User: How does a binder grip a site that mixes greasy loop residues, open backbone groups and charges of both signs? My target is 2-amino-4-hydroxy-6-hydroxymethyldihydropteridine pyrophosphokinase from Pseudomonadota.

Target: MSNVQAQRDNGSRSDSAEERRKTRLKRIIFGLGSNLGDRESYLGAAVVKLERELFLSNLRKSKIFKNPAMLLPNSPQEWDVEFFNIALSADVDLEKFSPEKILEIAKKIEKNLGRKKRAKWAPREIDIDILAIGDLRIQLGEKLIIPHPGLKERDFFVQTVSEIEPDLLALLKIS

Starting 74-residue minibinder: QPPPLEAFLESMQNDPDFDPNMRIPANFPYPRLSPEMREALESGELTPEQLQLMYRYYYLRYRRRQRERREEQQ

Predicted starting complex, target first:
């Protein structure tokens, strides 16, 4: 890429629209889970709200992965409701949405879809986790850790993410 | 009342059928952690070693529920 002396003052110094887009766009991965109410509807509503609020593009969704809830031994029997889980990946513009803002929006969506206060360990209408943003490494206290620690082996996040982002998952696990 | 994590660990320690070295099948769908447990893991209140024991104890309880359901169907 190096007709540098002839071109350093021209368009090769200006980023193309596509190169600028590629630089600021990052592949984000969310984990979504639901074990209360119409679980598929809550997953779908969360996807729609995330797409709209973050202007996501190029979406991919995993199949639903089902697993149990971790319950206390004395939990009410009606809390023994299986989670439906998906992974969602998409392109997000980090110049428009910082990682902190993305977390804020995800928490707002969780709250808006949730209809009641809940006791600890109770079933949830929706849980939204940010699993990865490209190859970024972020630690914002205890609130946001990217890559998400649950991407280690034998977690349902690994199962769903490998369906839609196997190469990114492999990169994150190596580094 | 004790915190939920402490209550889980106490139930695990007091269960005579719990084998801390029990094997979990590779295809077992691991349970989803509550936000409180994820926070405890991130803060260091829950170690990775403790989390593995909790998965084993959860698997023991899962087997009990499956056995009970089969016995009710017989």
């Amino acid at each position: 890429m190096s007709n540098v002396q002839a071109q350093r003052d021209n368009g090769s110094r200006s980023d193309s629209a596509e190169e600028r887009r590629k630089t600021r766009l990052k592949r984000i991965i969310f984990g979504l889970g639901s074990n209360l109410g119409d679980r598929e509807s809550y997953l779908g509503a969360a996807v729609v709200k995330l797409e709209r609020e973050l202007f996501l593009s190029n979406l991919r969704k995993s199949k639903i992965f089902k697993n149990p809830a971790m319950l206390l031994p004395n939990s009410p029997q009606e809390w023994d409701v299986e989670f439906f889980n998906i992974a969602l990946s998409a392109d997000v513009d980090l110049e428009k949405f910082s990682p902190e803002k993305i977390l804020e929006i995800a928490k707002k969506i969780e709250k808006n879809l949730g209809r009641k206060k809940r006791a600890k360990w109770a079933p949830r209408e929706i849980d939204i986790d940010i699993l990865a943003i490209g190859d970024l490494r972020i630690q914002l206290g205890e609130k946001l850790i990217i890559p998400h620690p649950g991407l280690k082996e034998r977690d349902f996040f690994v199962q769903t993410v490998s369906e839609i982002e196997p190469d990114l998952l492999a990169l994150l696990k190596i580094s | 009342q004790p915190p939920p994590l402490e209550a889980f660990l106490e139930s695990m320690q007091n269960d005579p059928d719990f084998d801390p070295n029990m094997r979990i099948p590779a295809n077992f769908p691991y349970p989803r952690l509550s936000p409180e447990m994820r926070e405890a893991l991130e803060s260091g209140e829950l170690t990775p070693e403790q989390l593995q024991l909790m998965y084993r104890y959860y698997y023991l309880r899962y087997r009990r529920r499956q056995r009970e359901r089969r016995e009710e169907q017989q």

Model: It has to match nonpolar surfaces while giving partners to the polar groups it buries. At the start, the binder's three helices and a loop lie against target Pro68, Met70, Leu72, Pro73 and Trp121, while binder Arg32 pairs with target Asp127 and Asp129. All structures here, and the effects of all mutations, are computed rather than measured. Each step is compared with the reference, the best design up to that point.

User: Is the binder's Pro31→Phe variant better, worse or the same as the start?

Model: Worse, by prediction. Pro31, in the binder's loop, rests against target Pro68 and Met70. With phenylalanine, the binder has no reliable placement, so its new contacts are unknown. Proline's compact, rigid ring may help shape this loop. The start remains the reference.

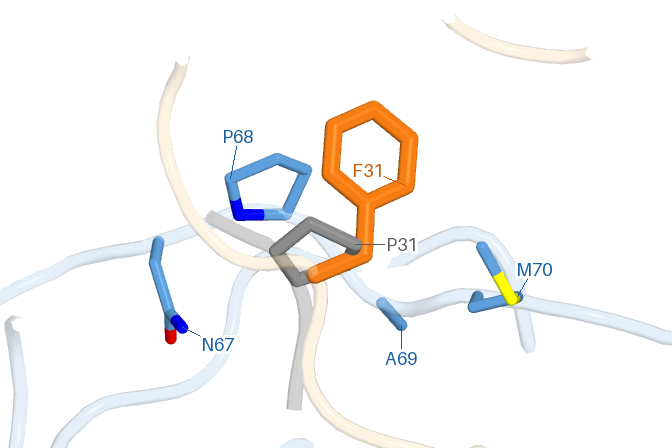
Binder Pro31→Phe near target Pro68 and Met70, with the old side chain gray, the new one orange and target residues blue. Throughout, dashed lines are the polar contacts of just the one model drawn; the text follows the consensus of the predictions, so the two can differ.

User: With Ser11→Phe and Ser34→Gln, does the binder become less sticky?

Model: No, it is predicted to become far stickier. On the binder's first helix, Ser11 only grazes target Pro73, whereas phenylalanine covers Pro73 and Asn74. In the binder's loop, Gln34 keeps serine's contact with target Trp121 and adds hydrogen bonds to target Arg124 and the Met70 backbone. Both longer side chains seem to span gaps that serine cannot, though this step doesn't separate their shares. Both enter the reference.

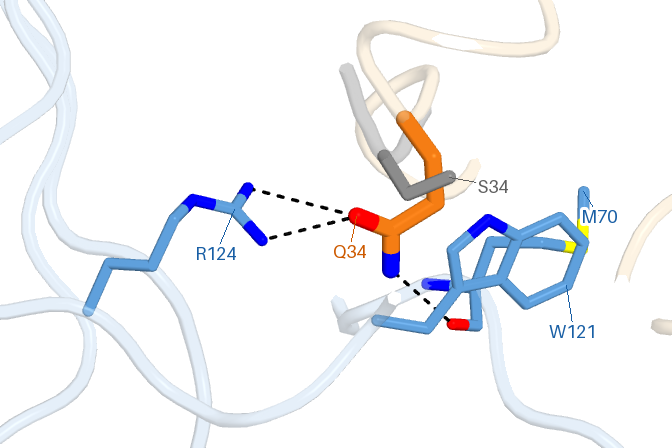
Binder Ser34→Gln with target Met70, Trp121 and Arg124.

User: Is Pro4→Ser an improvement over that reference?

Model: No, it is a large predicted setback. Pro4, in the binder's first helix, sits against target Lys120 and Trp121, while serine merely brushes target Leu72. Binder Phe8 also loses Trp121, suggesting that the proline ring helps seat the helix against that tryptophan. Pro4 stays.

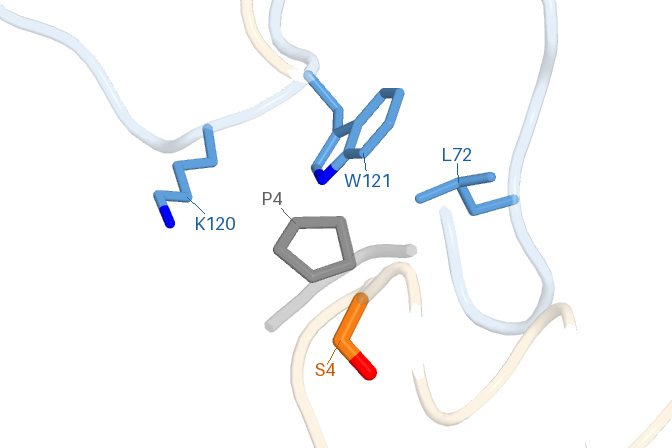
Binder Pro4→Ser with target Leu72, Lys120 and Trp121.

User: I'm tempted to drop Arg32→Phe with Arg61→Gln. Would I miss a better binder?

Model: No, drop it; predicted binding declines sharply. From the binder's loop, Arg32 forms salt bridges with target Asp127 and Asp129 and a hydrogen bond with Asn85. Arg61, in the binder's third helix, touches target Pro73. The variant yields no trustworthy complex. Offering an uncharged ring to two carboxylates is a likely cause, but neither mutation is tested alone.

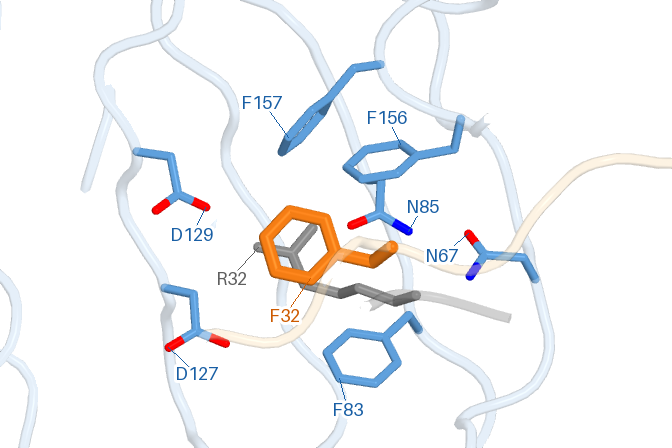
Binder Arg32→Phe with target Phe83, Asn85, Asp127, Asp129 and Phe156.

User: Does Gln34→Phe strengthen or weaken the complex?

Model: It greatly weakens the modelled complex. The ring contacts target Ala69, Met70, Phe83, Trp121 and Arg124, but cannot make glutamine's hydrogen bonds to Arg124 and the Met70 backbone. Broader packing apparently fails to repay the loss of those polar links, so Gln34 stays.

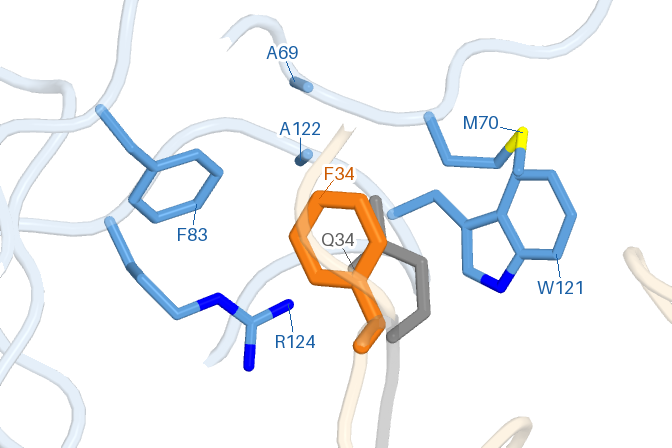
Binder Gln34→Phe among target Ala69, Met70, Phe83, Trp121 and Arg124.

User: Is Glu42→Lys with Tyr58→Arg better, worse or the same as the reference?

Model: Better, in the prediction. On the binder's third helix, Tyr58 lies against target Pro68 and Met70. Arginine keeps the Met70 contact and adds a hydrogen bond to the target's Ala69 backbone and a salt bridge with Asp80. Its hydrocarbon stem and charged tip plausibly suit this mixed surface. Position 42, in the binder's second helix, touches target Ile145 with either residue, though its charge reversal may also contribute. Both mutations carry forward.

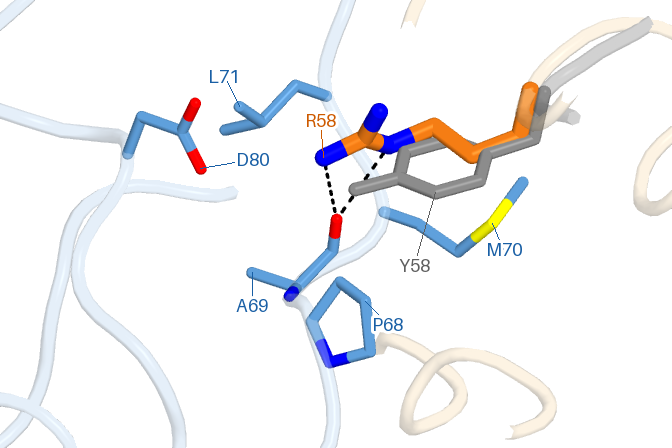
Binder Tyr58→Arg with target Pro68, Ala69, Met70 and Asp80.

User: With Pro4→Ser and Arg58→Tyr, does the binder become less sticky?

Model: Yes, it is expected to be far less sticky. Binder position 4 again loses its packing against target Lys120 and Trp121. Tyr58 recovers target Pro68 but gives up the bonds to Ala69 and Asp80. Since Pro4→Ser alone is already very costly, the tyrosine's share is unclear. Neither is kept.

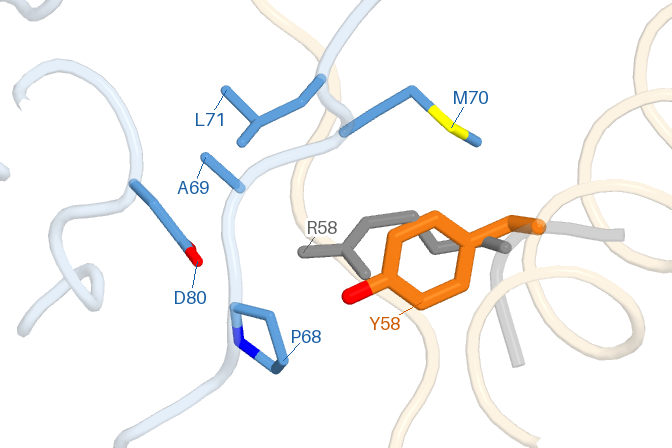
Binder Arg58→Tyr with target Pro68, Ala69, Met70 and Asp80.

User: Is Glu36→Gly with Lys42→Glu an improvement?

Model: No, predicted binding goes backward. In the binder's second helix, Glu36 hydrogen-bonds to target Trp121 and Lys42 leans on target Ile145. Both replacements make only glancing contacts, Glu42 with target Lys107, Glu142 and Lys143. The whole binder shifts, and its Pro4 leaves target Lys120 and Trp121. The lost contacts, or glycine loosening the helix, could be responsible. The reference stands.

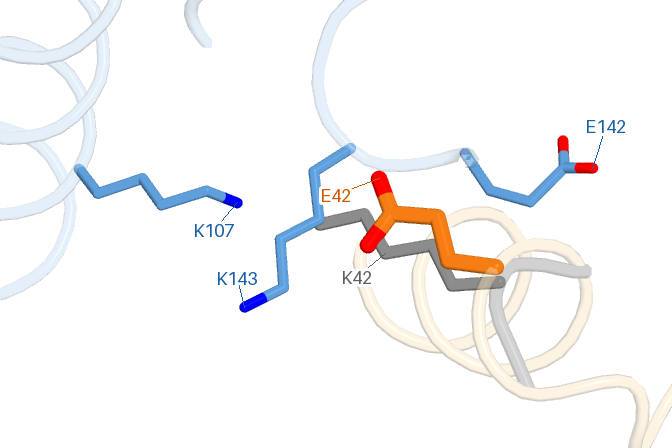
Binder Lys42→Glu near target Lys107, Glu142 and Lys143, with the old binder laid onto the new pose.

User: Would skipping Phe8→Leu with Arg58→Tyr mean missing a better binder?

Model: No, skip it; computed binding falls steeply. Phe8, on the binder's first helix, spans target Met70, Leu71, Leu72 and Trp121. Leucine may be too small to bridge them, and tyrosine cannot replace arginine's salt bridge to target Asp80. The variant has no dependable pose against which to check either idea.

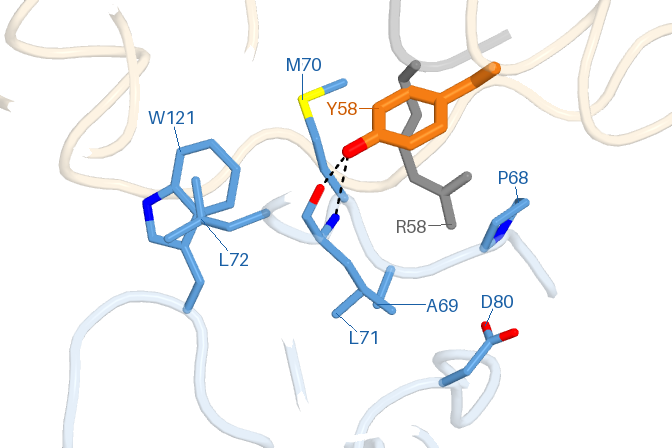
Binder Arg58→Tyr with target Ala69, Met70, Leu72, Asp80 and Trp121.

User: Do Gln34→Ser and Arg58→Tyr together strengthen or weaken the complex?

Model: They weaken it greatly, by prediction. Binder Ser34 scarcely reaches target Trp121 and loses the hydrogen bonds to Met70 and Arg124, while Tyr58 forfeits those polar links to target Ala69 and Asp80. Releasing neighbouring backbone groups probably loosens the hold on this target loop. Gln34 and Arg58 remain.

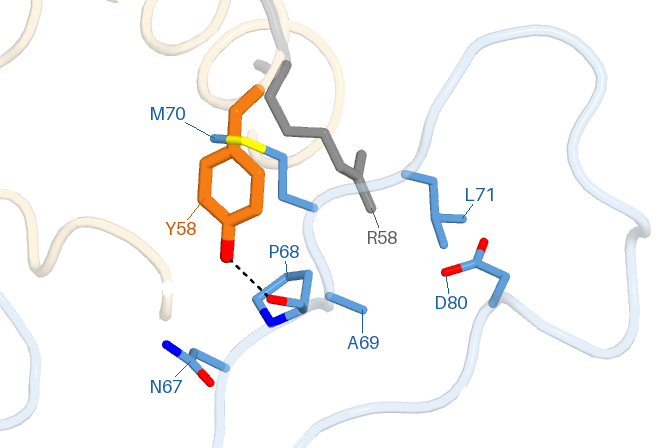
Binder Arg58→Tyr beside target Asn67 through Leu71 and Asp80.

User: Is Arg61→Ile better, worse or the same as the reference?

Model: It is predicted to be better. Both side chains touch target Pro73 from the binder's third helix, but a nonpolar isoleucine may suit that ring better than a flexible, charged arginine. Nearby, binder Arg65 gains a hydrogen bond to the backbone of target Ser75, so some of the benefit could be indirect. Ile61 joins the reference.

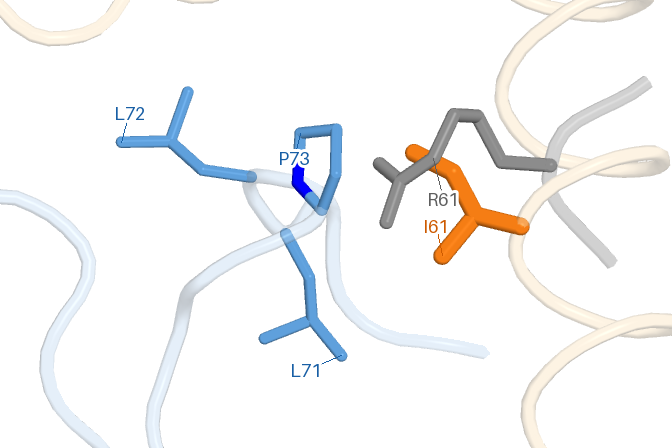
Binder Arg61→Ile with target Leu71, Leu72 and Pro73.

User: With Phe11→Tyr and Tyr57→Trp, does the binder become less sticky?

Model: Yes, much less sticky in the prediction. Both positions still meet target Pro73, and Tyr11 hydrogen-bonds to target Asn74, which phenylalanine simply rests against. However, binder Ile61 loses Pro73, Arg65 loses its bond to target Ser75, and Phe8 loses target Leu71. The bulkier pair may disturb its neighbours' fit, and is not kept.

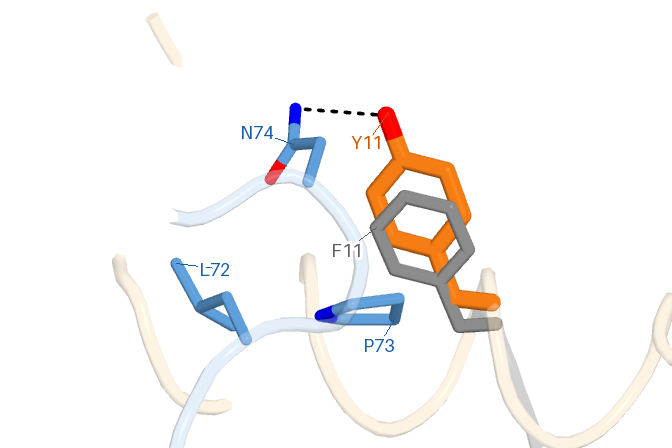
Binder Phe11→Tyr with target Leu72, Pro73 and Asn74.

User: Is Gln34→Pro an improvement?

Model: No, it is a predicted setback. Proline lies against target Met70 and Trp121 but lacks glutamine's hydrogen bonds to Met70 and Arg124. As with phenylalanine, nonpolar contact seems an inadequate substitute. The reference keeps Gln34.

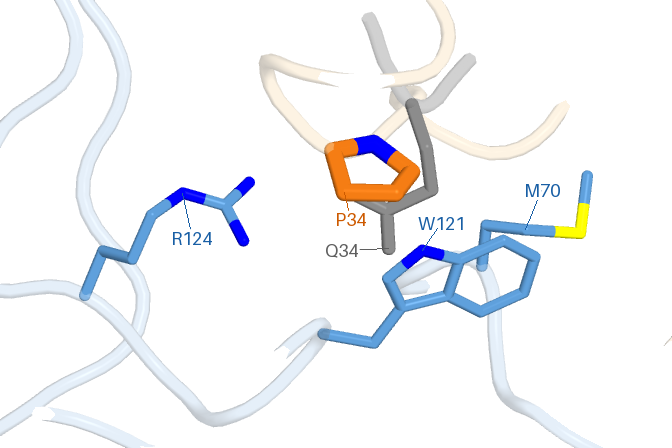
Binder Gln34→Pro with target Met70, Trp121 and Arg124.

User: If I drop Phe8→Tyr with Phe11→Ile, do I miss a better binder?

Model: No, it is expected to bind about the same. Binder Tyr8 keeps phenylalanine's contacts with target Met70, Leu71, Leu72 and Trp121. Ile11 lets go of target Asn74 but still covers Pro73. Preserving the main nonpolar contacts may explain the tolerance. The reference is unchanged.

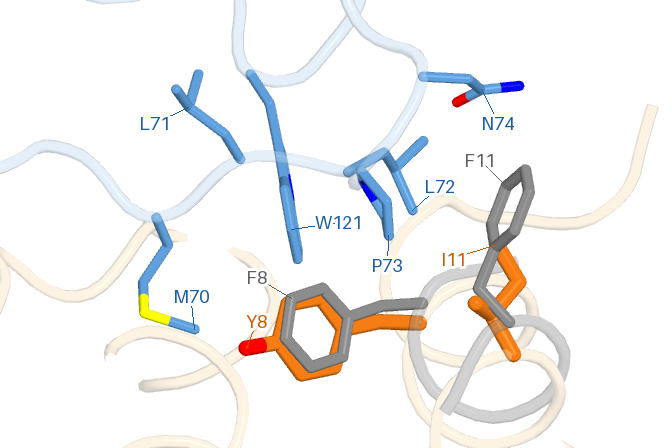
Binder Phe8→Tyr and Phe11→Ile with target Met70 through Asn74 and Trp121.

User: Do Met54→Ile and Tyr57→Ile strengthen or weaken the complex?

Model: They severely weaken the predicted complex. From the binder's third helix, Met54 touches target Met70 and Tyr57 touches target Pro73. Shorter, branched isoleucines might not reach, but the variant cannot be placed reliably, so the cause remains open. Neither carries forward.

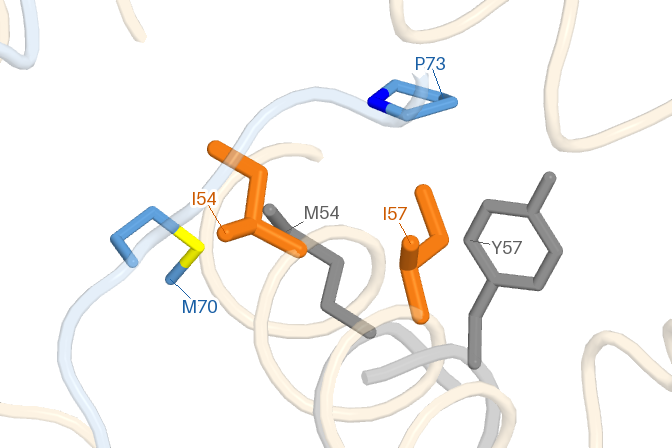
Binder Met54→Ile and Tyr57→Ile with target Met70 and Pro73.

User: Which design is best overall?

Model: The one carrying Ser11→Phe, Ser34→Gln, Glu42→Lys, Tyr58→Arg and Arg61→Ile. It is predicted to bind far better than the start, with a confidently modelled interface.

Final design: QPPPLEAFLEFMQNDPDFDPNMRIPANFPYPRLQPEMREALKSGELTPEQLQLMYRYRYLIYRRRQRERREEQQ

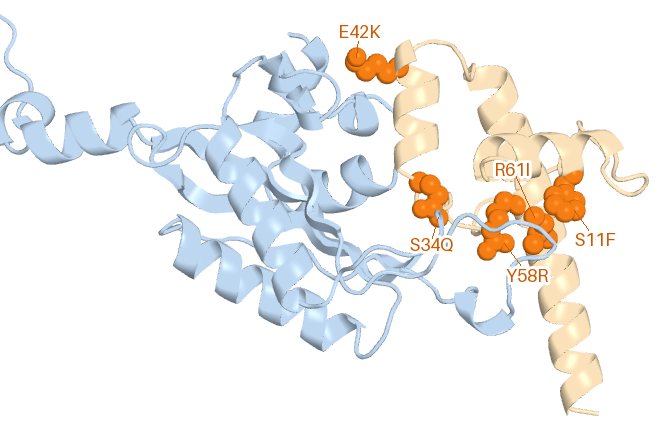
The final complex, with the target pale blue, the binder pale orange and side chains that differ from the start as orange spheres.

User: What does this target want from a binder?

Model: The predictions favor nonpolar cover for the target's loops, secured by well-placed polar bonds. Single mutations support binder Pro4 against target Trp121, Pro31 against Pro68 and Met70, Ile61 against Pro73, and Gln34 linking the Met70 backbone to Arg124.

Paired mutations give less certain support for binder Arg32 facing target Asp127 and Asp129, and Arg58 facing Ala69 and Asp80. They also point to an aromatic ring at binder position 8, a sizeable nonpolar residue at 11, and keeping Glu36, Lys42, Met54 and Tyr57.

The predictions disfavor replacing those binder prolines, trading hydrogen bonds or salt bridges for packing alone, and enlarging binder positions 11 and 57 together around target Pro73.